A phenylalanine at the end of a short helix was the landmark of this site on YbjQ, a UPF0145 protein from Salmonella enteritidis PT4. A 66-residue minibinder laid its helix against that ring and paired its fourth strand with a nearby target strand. All structures here were modeled, and every verdict on binding was a prediction drawn from them, not a measurement.

Target: MQFSTTPTLEGQSIVEYCGVVTGEAILGANIFRDFFAGIRDIVGGRSGAYEKELRKAREIAFQELGEQAKALGADAVVGIDIDYETVGKDGSMLMVSVSGTAVKTRR

Starting binder: QSPRERAGEETVRRVAEQLIPDEDPIRRIRVRPDPSGNILTGIVTTKRNVHRLRLYKAGIIQRRRL

That phenylalanine, target F35, formed a hydrophobic patch with I31, F32 and F36. Binder G59 and I61 supplied the backbone hydrogen bonds of the strand pairing. Each design below made replacements in the best binder so far, the reference, and was compared with it.

I20W+L55I+G59M ranked far worse than the starting binder. Originally, the binder's I20 backbone bonded to target K89, L55 rested on target F32, and G59 paired with target G28 and A29. The new complex could not be modeled reliably, so crowding of the paired backbones by methionine was only one possible cause.

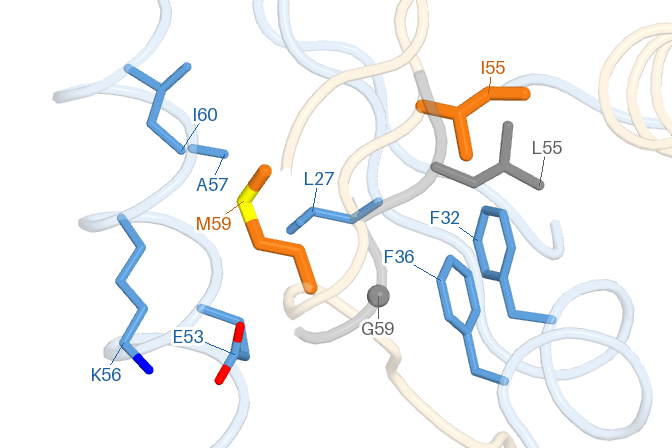
G59M and L55I are shown near target L27, F32 and F36, with old side chains gray, new ones orange and target residues blue. Only one of the repeated predictions is pictured each time, with dashes for its possible hydrogen bonds; a bond that most other predictions lack is treated as absent in the text.

E10R+A58N probably ranked worse and was dropped. Binder E10, on the helix, had no stable partner, while A58, in a loop, only grazed target E53 and K56. With no trustworthy placement for this design, the contacts offered no explanation.

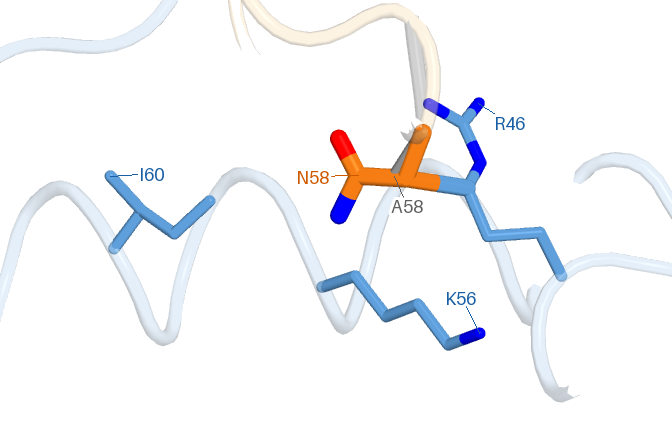
A58N is shown with target R46, K56 and I60.

R28E+N38D+Q62R left predicted binding about the same and was not kept. Binder positions 28 and 38 stayed peripheral. On the fourth strand, R62 still touched target I60 but lacked glutamine's hydrogen bonds to target E24 and E64. New bonds from binder Q18 to target D90 may have compensated, or the lost ones were worth little.

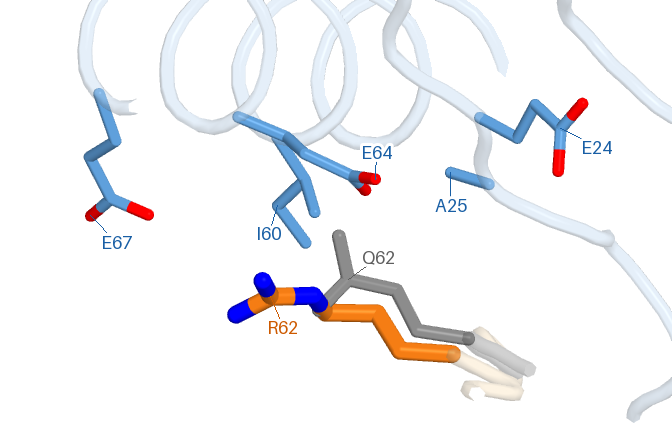
Q62R is shown with target E24, A25, I60, E64 and E67.

G8A+A58N+Q62A was predicted to strengthen binding greatly and became the reference. On the binder helix, A8 set a methyl against target F35, which glycine had hardly reached, while N58 made only glancing contacts. A62 traded the hydrogen bond to target E64 for packing, and binder R52 and R54 formed salt bridges to that glutamate, with R52 also reaching target E67. Shrinking residue 62 plausibly gave the arginines access, though no replacement could be credited alone.

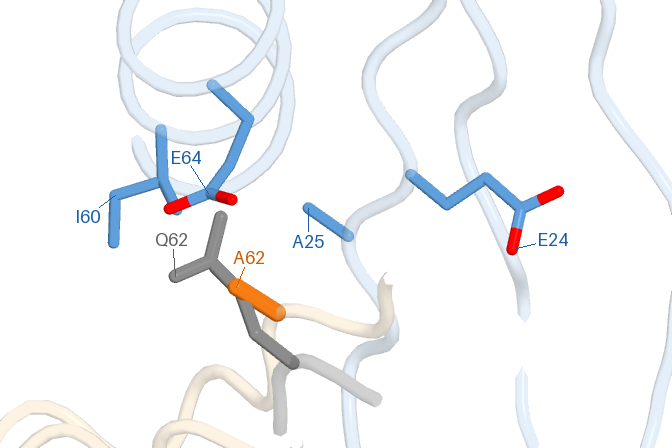
Q62A is shown with target E24, A25, I60 and E64.

I39Y+N58E was expected to hurt. Binder Y39 lost isoleucine's faint contact with target F36, while E58 settled against target K56. Binder R4 and A8 also came off target F35, and T11 off target F32, suggesting that a looser hold on the aromatic patch outweighed the gains.

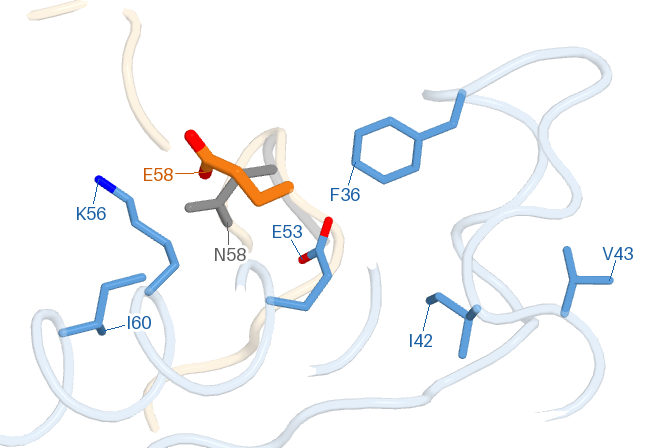
N58E is shown with target I42, E53, K56 and I60.

A7K+E10R ranked better, and both helix replacements were carried forward. Binder K7 kept alanine's contact with target F35 and added a hydrogen bond to the backbone of target D34, as suits a hydrocarbon stem with a polar tip. R10 found no lasting partner, so any contribution from it was presumably indirect.

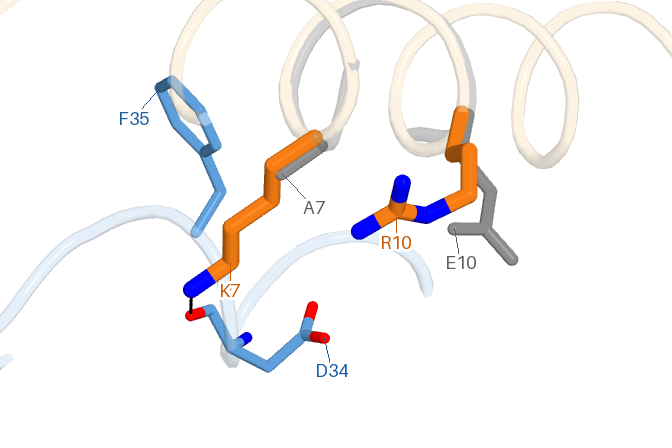
A7K and E10R are shown with target D34 and F35.

Q18E+L19V+R63L was predicted to weaken binding. Binder E18 and V19 largely preserved their predecessors' contacts, including those with target I31 and I26, respectively. The clearer loss was on the fourth strand: R63 had held target E24 through both backbone pairing and a salt bridge, whereas leucine merely brushed it. Binder R52 also lost its bridge to target E67.

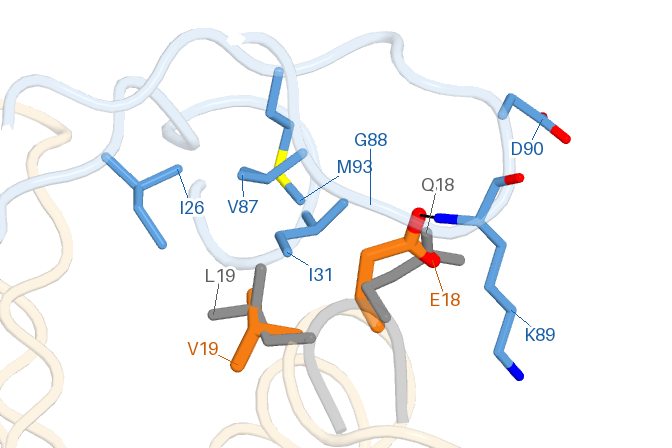
Q18E and L19V are shown with target I26, I31, K89 and M93.

With R4F+D22Y+Y56F, the design was predicted to bind worse. Binder F4 and F56 still lay against target F35 and I60, respectively, but neutral Y22 could not replace aspartate's salt bridge to target K89. Binder G59 also lost its backbone bonds to target G28 and A29. Either loss could have mattered.

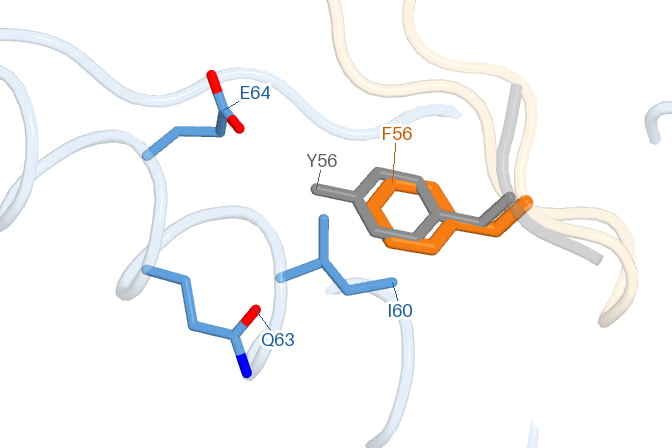
Y56F is shown with target I60, Q63 and E64.

V31T+R48Y ranked level with the reference, which stayed. Neither binder position, one in the first strand and one in a loop, engaged the target consistently before or after, which fit the neutral result.

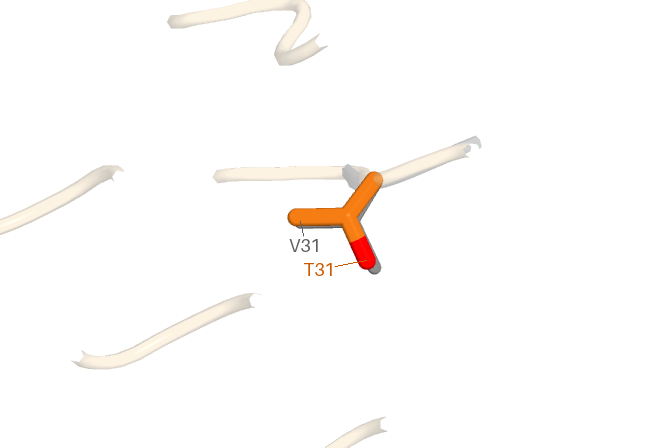
V31T is shown with no target residue near enough to draw.

R4E+N58D+R63L was predicted to diminish binding sharply. Binder D58 gained a salt bridge to target K56, but E4 gave up arginine's contact with target F35, and L63 leaned on target I26 instead of pairing with target E24. Binder K7 also lost its bond to target D34. A new ion pair apparently could not offset losses on both helix and strand.

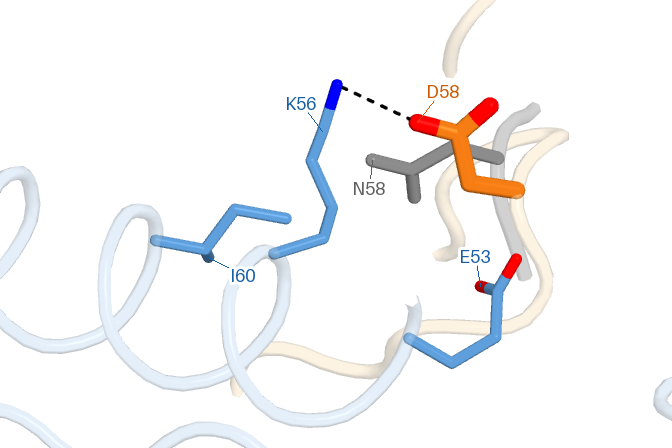
N58D is shown with target E53, K56 and I60.

I39L+K57W+I61V ranked far worse. Binder L39 and W57 met target F36 much as before. V61 retained its backbone bond to target I26 and its contact with target F32 but, a carbon shorter, no longer nestled against target I26 and G28. Binder R14 also let go of target I31 and D34. Poorer filling at position 61 was a plausible cause, though the bulky tryptophan could have contributed.

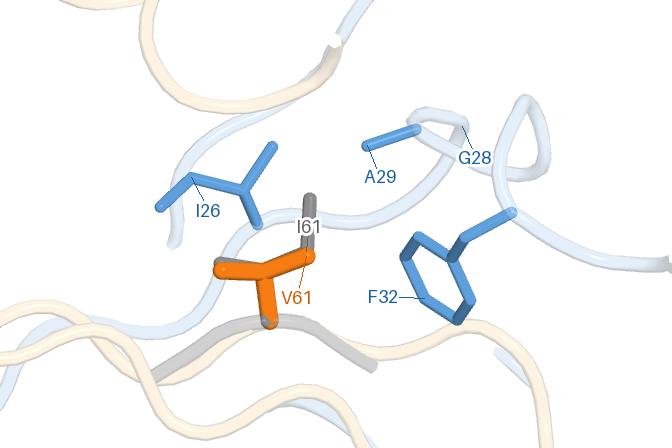
I61V is shown with target I26, G28, A29 and F32.

S36D+R48Y was expected neither to help nor to hurt, and was set aside. Both binder loop positions remained without a regular target partner, and small gains and losses elsewhere seemed to cancel.

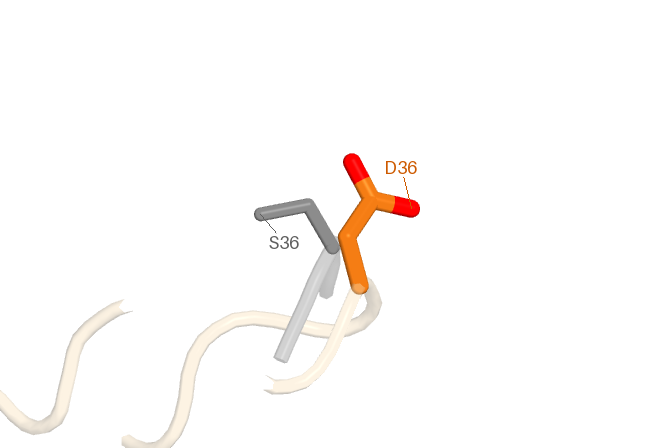
S36D is shown with no target residue within drawing range.

P33L+S36D was predicted to boost binding slightly and became the reference. In the binder's first strand, L33 reached target F35 and F36, where proline had made no sustained contact. D36 remained unengaged and had already appeared in a neutral design, so the extra hydrophobic cover from leucine was the likelier source of the gain.

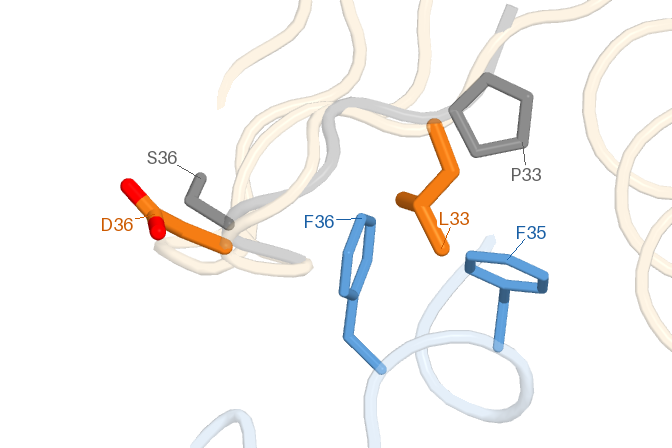
P33L and S36D are shown with target F35 and F36.

I20S+I60Y+A62K was predicted to bind far worse. In the reference, binder I60 fitted among target A25, L27, K56, A57 and I60, binder A62 sat against target E64, and the binder's I20 backbone bonded to target K89. No dependable model of the new complex emerged, so overfilling along the fourth strand remained a guess.

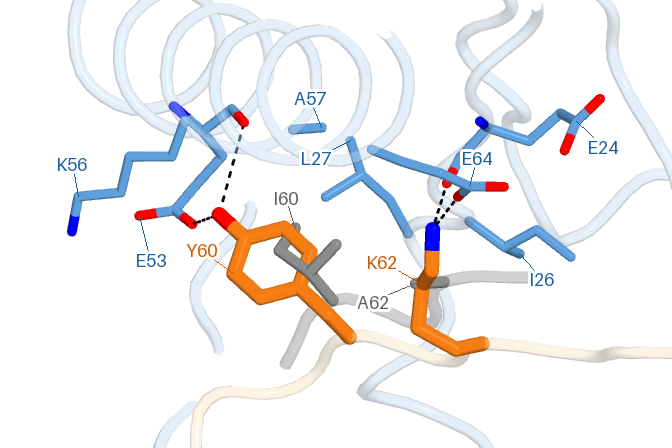
I60Y and A62K are shown with target L27, K56, A57 and E64.

K7E+N58E made no appreciable difference to the ranking and was not adopted. Binder E7 still touched target F35 without lysine's bond to target D34, and E58 lay against target K56. This suggested that positive charge at position 7 was dispensable, and that N58E need not have caused the earlier setback with I39Y.

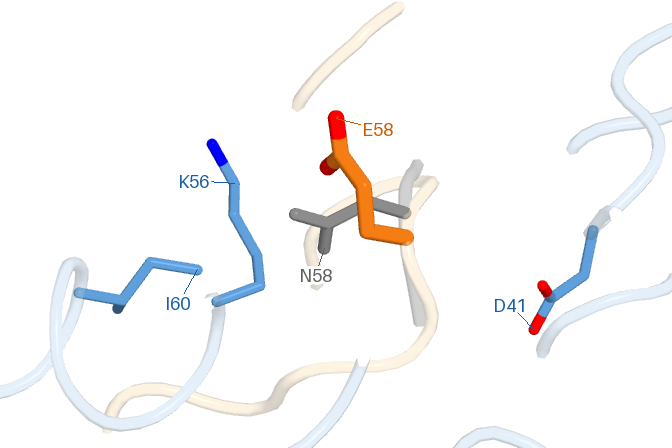
N58E is shown with target D41, K56 and I60.

Y56S+R63Y was expected to hurt badly. Serine on the binder's third strand lost the contact that the Y56 ring had made with target I60. Binder Y63 kept the backbone pairing with target E24 but could not form the salt bridge. Binder G59 lost its bond to target G28, and binder I60 slipped off target A25 and K56, suggesting a less well seated strand.

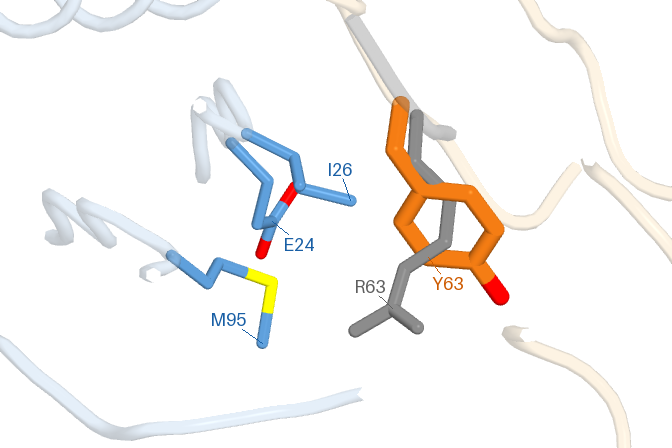
R63Y is shown with target E24, I26 and M95.

The best design overall carried A7K+G8A+E10R+P33L+S36D+A58N+Q62A. It ranked far better than the start, and its interface was modeled with confidence.

Final binder: QSPRERKAERTVRRVAEQLIPDEDPIRRIRVRLDPDGNILTGIVTTKRNVHRLRLYKNGIIARRRL

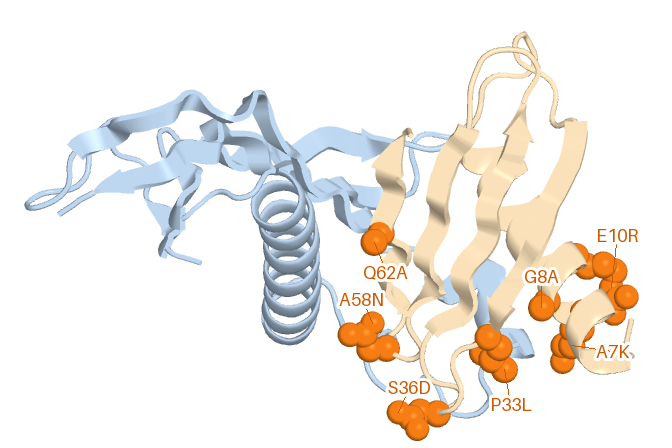
The final complex is shown with the target pale blue, the binder pale orange and side chains that differ from the start as orange spheres.

Taken together, the predictions favored nonpolar cover for target I31, F32, F35 and F36, supplied by binder A8, T11, V15, L33 and L40 and the long side chains at 4 and 7. Along the binder's pairing strand, they favored glycine at 59, isoleucines at 60 and 61, a small residue at 62 and arginine at 63 facing target E24, with an aromatic ring at 56 over target I60. Around that core they favored complementary charges: binder R52 and R54 against target E64 and E67, binder R14 against target D34, and binder D22 against target K89.

Because replacements came in groups, the warnings were inferences. The predictions disfavored designs that added bulk at binder 59 or 60, trimmed 56 or 61, or removed the charge at 22 or 63, while positions 31, 36 and 48 tolerated the replacements tried.